A nanobody against a bacterial transcriptional regulator

The target is a bacterial transcriptional regulator with C-terminal CBS domains, possibly represented here by a single domain.

Target sequence: MKITLPALKIALSTNIKRLRKEQGISQEKLALKADIDRSYMSEVERCLANPSIEALLKIGNALEVTPCELLQLGKKRS

Starting nanobody, numbered sequentially along the chain: QVQLQESGGGLVQPGGSLRLSCAASGSIRAILIMGWYRQDPGKGRELVALIYFDGSAEYAGSVKGRFTISRDNAKNTVYLEMSSLKPEDTAVYYCNAGADLSDYYTDEFWGQGTQVTVSS

Computed backbone of the complex, before any changes:
């Protein structure tokens, strides 16, 4: 089964939102913590951005997970 | 609860046209990505066309120039205009959407599929 870019972008949005909910932080607070422009963070969560490896690293570090975990397919909210 | 409903499939002659629709219902803040996949029996689903929230679109090489994807944000509906249809376009077509549900939830949804058959 071939992974598609839209599936990956959706997974990224899902995982970021889930992780920041678990930490009780807003999208704005995450952007600040990750040193990512606030509007760019919004584009990532809205699946409009195609973030670089560096952007994934920054977001992952802020959320205390690896880029691999950010891109994991099939995560369900609990 | 979000549901995707496909319509517009059917039997058509080679060279013919069909319009597929995919309407999303339920509590949705926004459809972020919506697209069409197709599947032959015993194979994986392959991406056919994709449209983003900003209206930009992407197409598989095999359908570029023949298919057009569009969206109506007011109706949460995506359309696939299929023209110059070929027998190799025969497949079950599935609608897929990534939806923004709330500040903390984005999720992915699939339709049940609609059969498109191109045959003389």
């Amino acid at each position: 089964m071939k992974i598609t870019l839209p599936a990956l972008k959706i997974a990224l949005s899902t995982n970021i939102k889930r992780l920041r909910k678990e930490q009780g932080i807003s999208q704005e607070k995450l952007a600040l913590k990750a040193d990512i422009d606030r509007s760019y963070m919004s584009e990532v969560e809205r699946c409009l951005a195609n973030p670089s490896i560096e952007a994934l690293l920054k977001i992952g570090n802020a959320l205390e997970v690896t880029p691999c975990e950010l891109l994991q397919l099939g995560k369900k909210r609990s | 609860q979000v549901q995707l409903q496909e319509s517009g499939g059917g039997l058509v002659q080679p060279g013919g046209s069909l319009r597929l629709s995919c309407a999303a219902s339920g509590s949705i803040r926004a459809i972020l990505i919506m697209g069409w996949y197709r599947q032959d029996p015993g194979k994986g689903r392959e991406l056919v066309a994709l449209i983003y929230f900003d209206g930009s679109a992407e197409y598989a090489g095999s359908v570029k120039g023949r298919f057009t994807i569009s969206r109506d944000n007011a109706k949460n509906t995506v359309y696939l205009e299929m023209s110059s249809l070929k027998p190799e376009d025969t497949a079950v077509y599935y609608c897929n959407a990534g939806a923004d549900l709330s500040d903390y939830y984005t999720d992915e949804f699939w339709g049940q599929g609609t059969q498109v058959t191109v045959s003389s």

All structures and binding effects described here are computed, and however plausible they seem, none has been measured.

The first candidate is Y104V, in the binder's CDR3, where the tyrosine lies against R20 and K21 on a target helix. Predicted binding is far weaker, and the starting design stays. The variant has no reliable pose, but valine is probably too short to cover the long hydrocarbon stems of these basic residues.

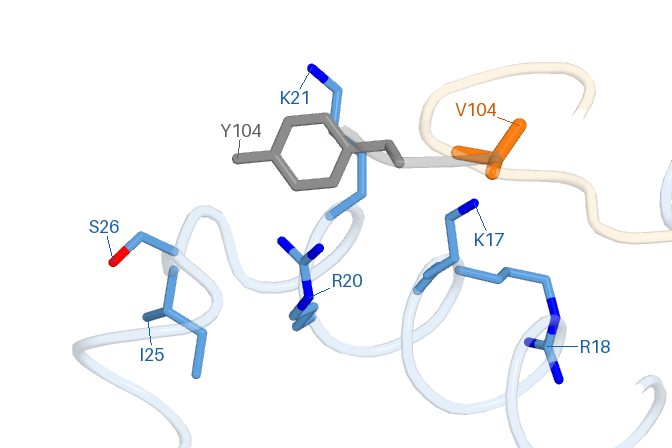
Y104V, with the old side chain in gray, the new one in orange and target residues, including R20, K21 and I25, in blue. These views use one predicted model apiece and draw its polar contacts as dashes; the text counts only contacts that most of the models share.

Y104R replaces the same ring over R20 and K21 with a long, charged side chain. It ranks much lower and is discarded. Again the binder cannot be placed with confidence. Arginine has the reach that valine lacks, but it would bring positive charge to an already positive patch.

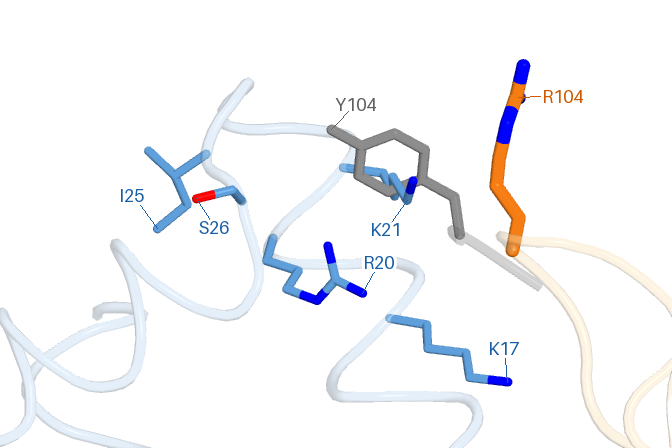
Y104R near target K17, R20, K21 and I25.

In CDR2, D54 rests against L48 in a target loop. The mutation D54N is predicted to be neutral and is not kept. Asparagine makes the same contact, suggesting that the charge matters little here. Elsewhere, binder D103 picks up a salt bridge to target R20, with no net benefit to this candidate.

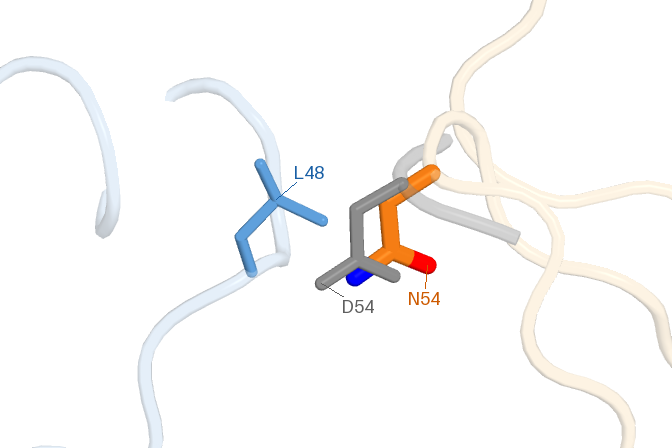
D54N beside target L48.

D103E lengthens a CDR3 residue that forms a backbone hydrogen bond with target R20. The modelled interaction gets stronger, making this the best design so far. Glutamate retains the hydrogen bond and adds a salt bridge to R20. Aspartate could form that bridge in the previous candidate, so the extra methylene may simply make it easier to reach.

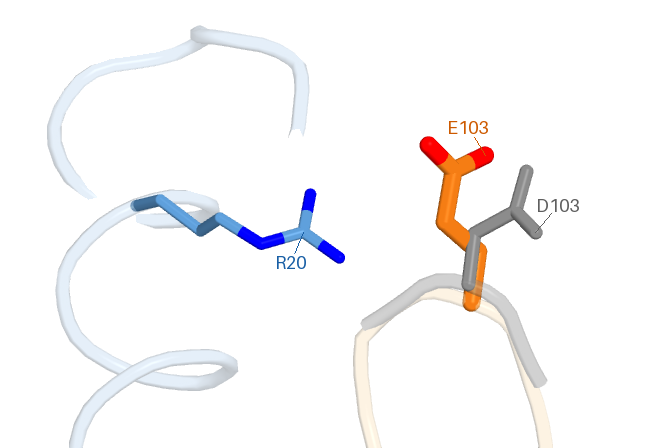
D103E beside target R20.

With E103 in place, F53I changes a CDR2 ring that packs against target R46 and L48. This candidate ranks higher, and I53 is carried forward. Isoleucine keeps the L48 contact and gives up R46. A compact aliphatic group may fit the leucine better, although the contacts alone do not explain the gain.

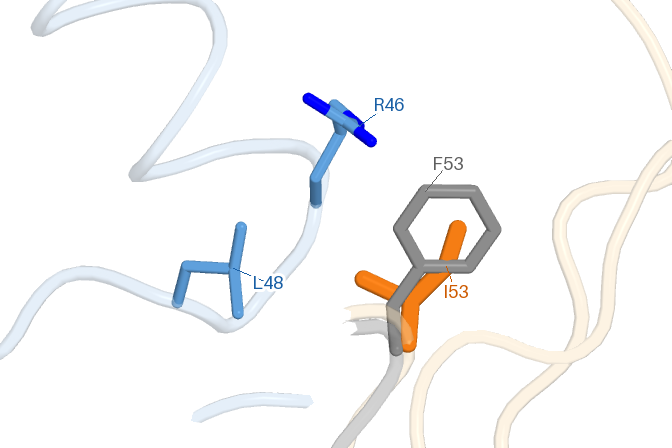
F53I with target R46 and L48.

Y105T acts on a CDR3 tyrosine that both leans on target K21 and hydrogen bonds to it. The mutation is predicted to be beneficial and joins E103 and I53 in the best design so far. Threonine loses the K21 contacts and only grazes K17, so no new interaction accounts for the result. Perhaps the smaller, branched residue helps the loop settle against the helix.

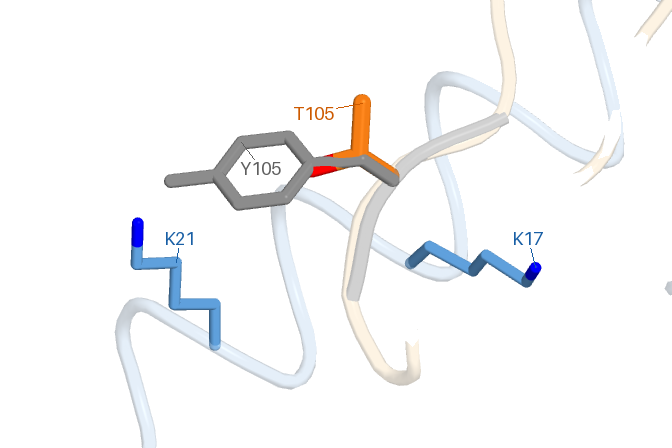
Y105T with target K17 and K21.

Y52 in CDR2 only brushes target P6, K9, C47 and L48. With Y52D, predicted binding is much weaker, so the tyrosine stays. Aspartate packs against L48, and the binder's framework L47 meets target P6. These contacts give no clear reason for the drop, though burying a charge near mostly nonpolar residues could contribute.

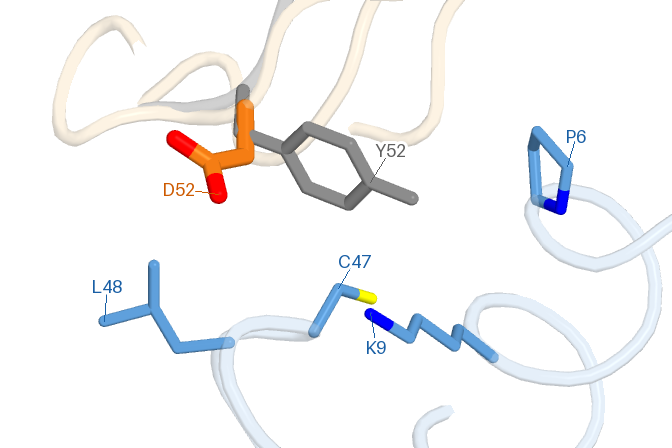
Y52D among target P6, K9, C47 and L48.

Y104W enlarges the CDR3 ring, which in the best design so far covers target R20 and K21 and hydrogen bonds to the backbone of I25. The ranking hardly moves, and tyrosine is retained. Tryptophan covers the same basic pair and trades the hydrogen bond for packing against I25. Taken with valine and arginine, this suggests that the position needs a broad aromatic face.

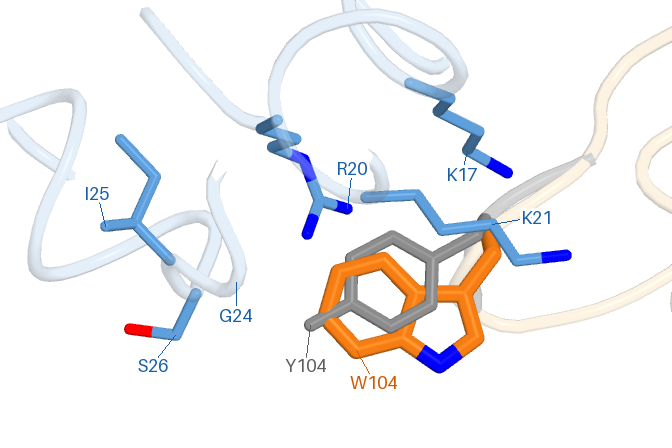
Y104W with target R20, K21, G24 and I25.

T105P puts proline at the CDR3 position where threonine lightly touches target K17. It is predicted to be strongly deleterious and is dropped. No dependable pose emerges. Since threonine contributes so little contact, the likelier cause is the backbone: proline removes an amide hydrogen and restricts the shapes the loop can take.

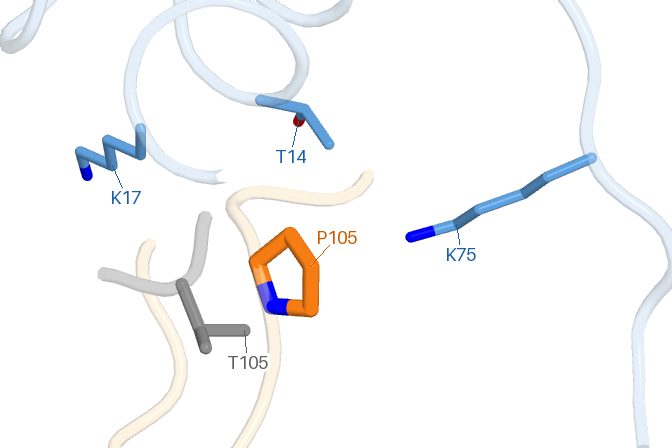
T105P near target T14, K17 and K75.

L50, in CDR2, packs against P6 near the target's N-terminus. Changing it to its isomer, L50I, leaves predicted binding about the same, and leucine stays. Isoleucine still meets P6, as binder L47 now does too. Either aliphatic shape seems adequate against the proline ring.

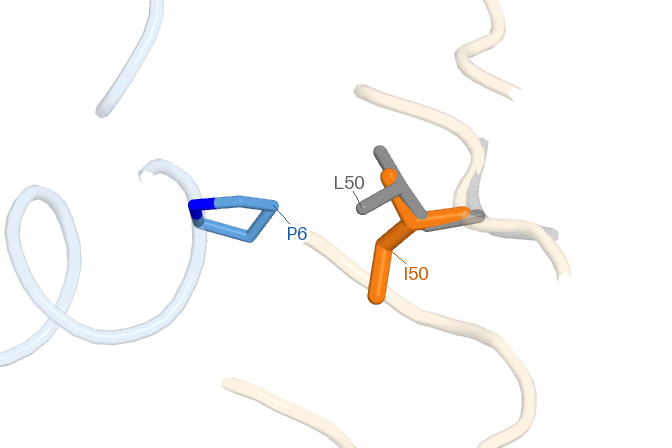
L50I beside target P6.

S102Y brings a large ring to a CDR3 position that makes a backbone hydrogen bond with target K17. The candidate ranks far lower and is set aside, with no trustworthy pose to inspect. A backbone bond could in principle survive the substitution, so tyrosine may instead disturb the loop conformation that presents it.

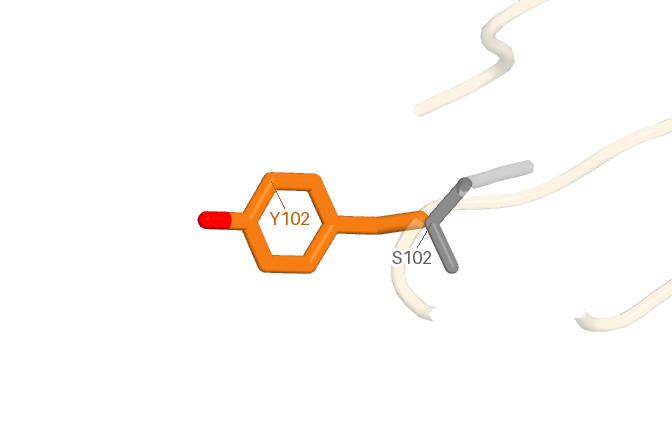
S102Y, with the variant laid onto the earlier design's pose and no target residue close enough to draw.

D100, also in CDR3, forms a salt bridge with target K17. D100W makes the modelled interaction much weaker and is not adopted. The placement of this variant is uncertain, but tryptophan necessarily removes the charge pairing, and its bulk may be hard to accommodate.

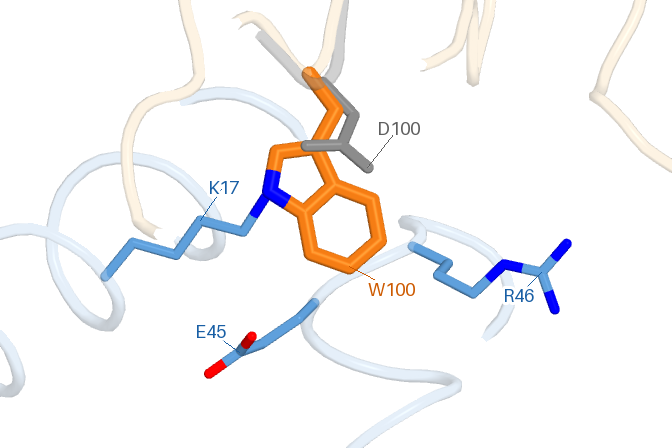
D100W, with the variant laid onto the earlier design's pose, near target K17, E45 and R46.

In CDR1, L32Y replaces a leucine that sits against target R46 and C47. Predicted binding is weaker, so L32 remains. Yet the tyrosine keeps those contacts, reaches E45 and hydrogen bonds to K17. Elsewhere on the binder, Y52 hydrogen bonds to target K9, L47 meets P6, and R29 is no longer close to the like charge of K17. All this looks favorable and leaves the loss unexplained. One possibility is that the ring crowds K17, which CDR3 already engages.

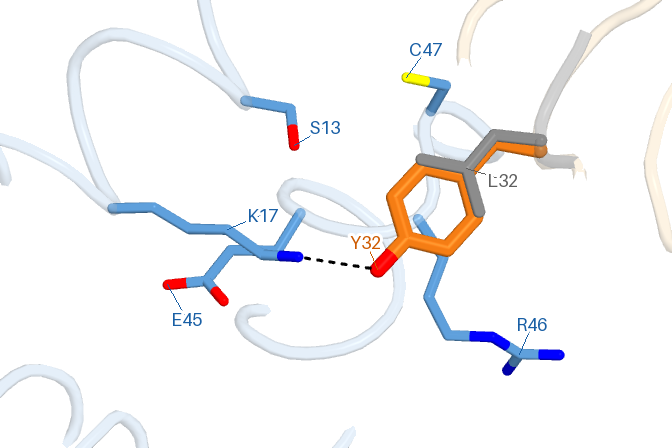
L32Y with target S13, K17, E45, R46 and C47.

D100N keeps the size of the aspartate paired with target K17 while removing its charge. It ranks much lower, and D100 is retained. Asparagine still hydrogen bonds to K17, and binder R29 no longer lies near that lysine, but neither makes up for the lost salt bridge. Together with D100W, this points to the negative charge itself as the requirement.

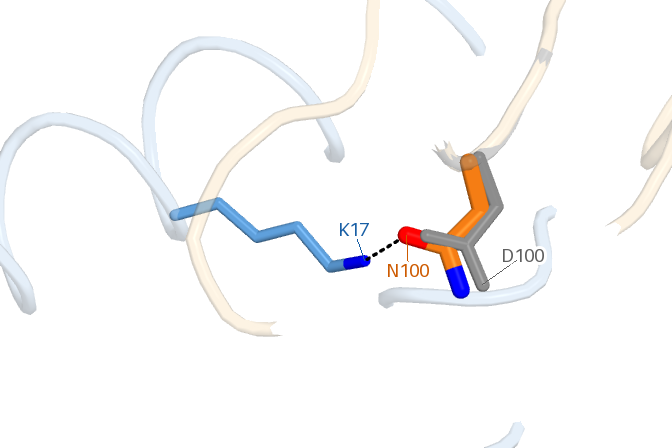
D100N beside target K17.

E103D restores the original residue where glutamate holds target R20 through a salt bridge and a backbone hydrogen bond. The reversal is predicted to be strongly deleterious, so E103 stays. Aspartate just skims K21, binder S102 loses its bond to K17, and Y104 comes off R20 and K21. The starting design held these neighboring contacts with D103, so the loop may depend more on glutamate now that I53 and T105 are present.

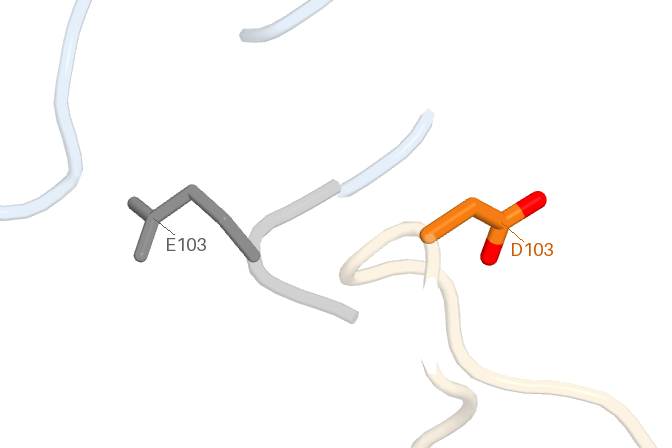
E103D, with the old binder laid onto the new pose and no target residue close enough to draw.

Y52F removes only the hydroxyl from the CDR2 tyrosine that skirts target P6, K9, C47 and L48. The modelled interaction gets far weaker, and the mutation is not kept. Phenylalanine stays in light contact with all but P6, which binder L47 now meets. Such small shifts do not explain the loss. Both this variant and Y52D lack the phenolic hydroxyl, which may support the binder's structure or reach target K9, as it does in the L32Y model.

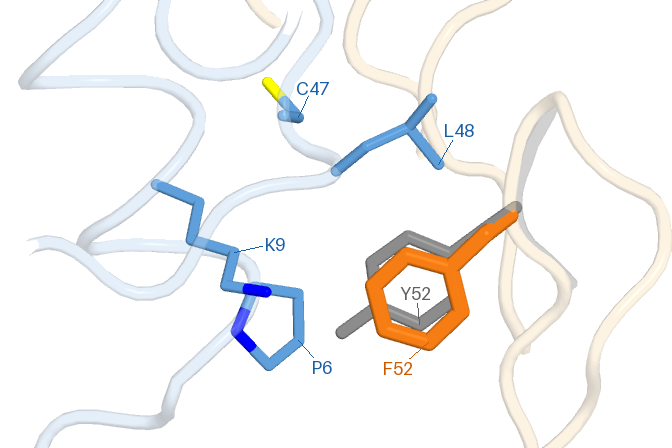
Y52F among target P6, K9, C47 and L48.

I33 in CDR1 packs against target P6, I10 and C47. I33L is predicted to be neutral, leaving the best design so far unchanged. Leucine holds I10 and C47 but lets go of P6, while binder Y52 settles against K9. This nonpolar patch apparently accepts either branching pattern.

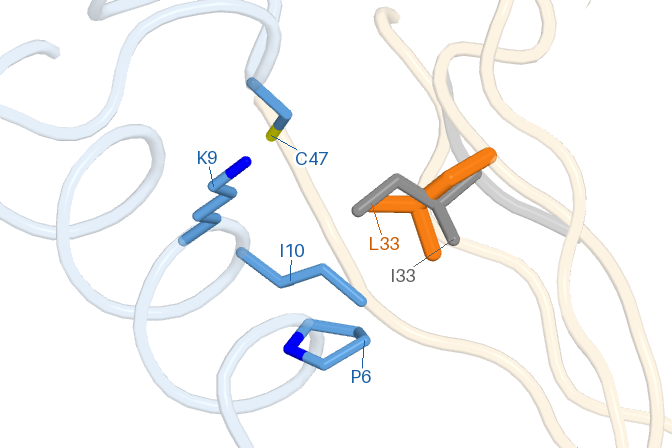
I33L with target P6, K9, I10 and C47.

D54N is now tried alongside I53, E103 and T105, with the aspartate still resting on target L48. The candidate ranks about level, and D54 stays. Asparagine preserves the contact, again suggesting that L48 is indifferent to the charge.

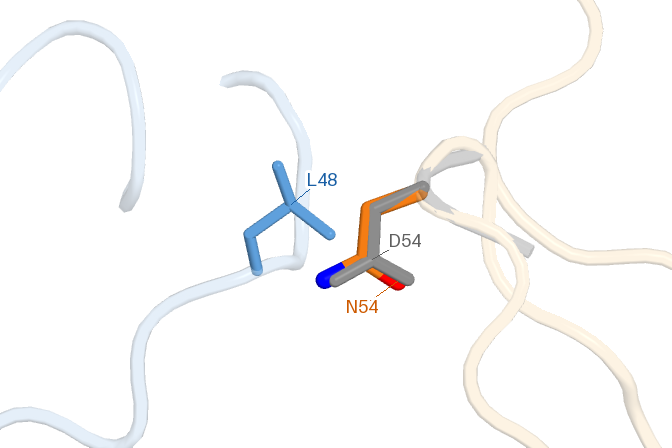
D54N with target L48.

The best design overall is F53I/D103E/Y105T. It ranks far higher than the starting nanobody, and its interface is predicted with confidence.

Final sequence: QVQLQESGGGLVQPGGSLRLSCAASGSIRAILIMGWYRQDPGKGRELVALIYIDGSAEYAGSVKGRFTISRDNAKNTVYLEMSSLKPEDTAVYYCNAGADLSEYTTDEFWGQGTQVTVSS

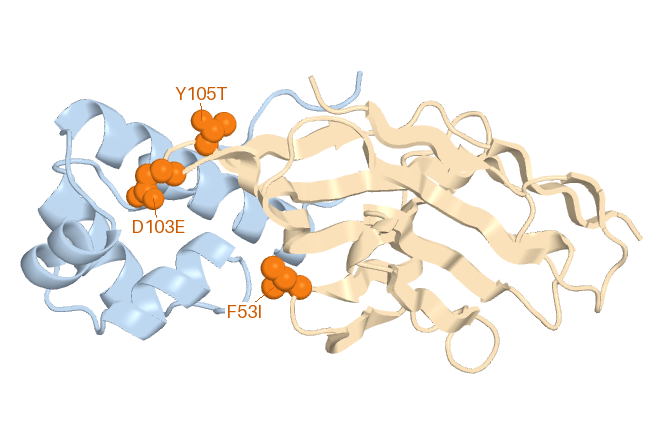
The final complex, with the target in pale blue, the binder in pale orange and the side chains that differ from the start as orange spheres.

For this target, the predictions favor a CDR3 that matches the basic helix bearing K17, R20 and K21. That means a negative charge at binder position 100 for K17, glutamate at 103 for R20, and tyrosine or tryptophan at 104 across R20 and K21. Serine at 102 and threonine at 105 suit the loop, probably through its shape. Binder T106 hydrogen bonds to target S13, T14 and K17, E108 packs on I10, and framework Y37 binds T4, but these positions were not varied, so their importance is untested.

The rest of the interface leans toward moderate aliphatic side chains: leucine at binder position 32 against target R46 and C47, leucine or isoleucine at 33 and 50 on the patch formed by P6, I10 and C47, and isoleucine at 53 against L48. Position 54 accepts aspartate or asparagine, whereas 52 favors tyrosine despite its slight contacts.

The predictions argue against neutralizing D100, shortening E103, putting a small or positive residue at 104, placing tyrosine at 32 or 102, introducing proline at 105, and removing the hydroxyl of Y52.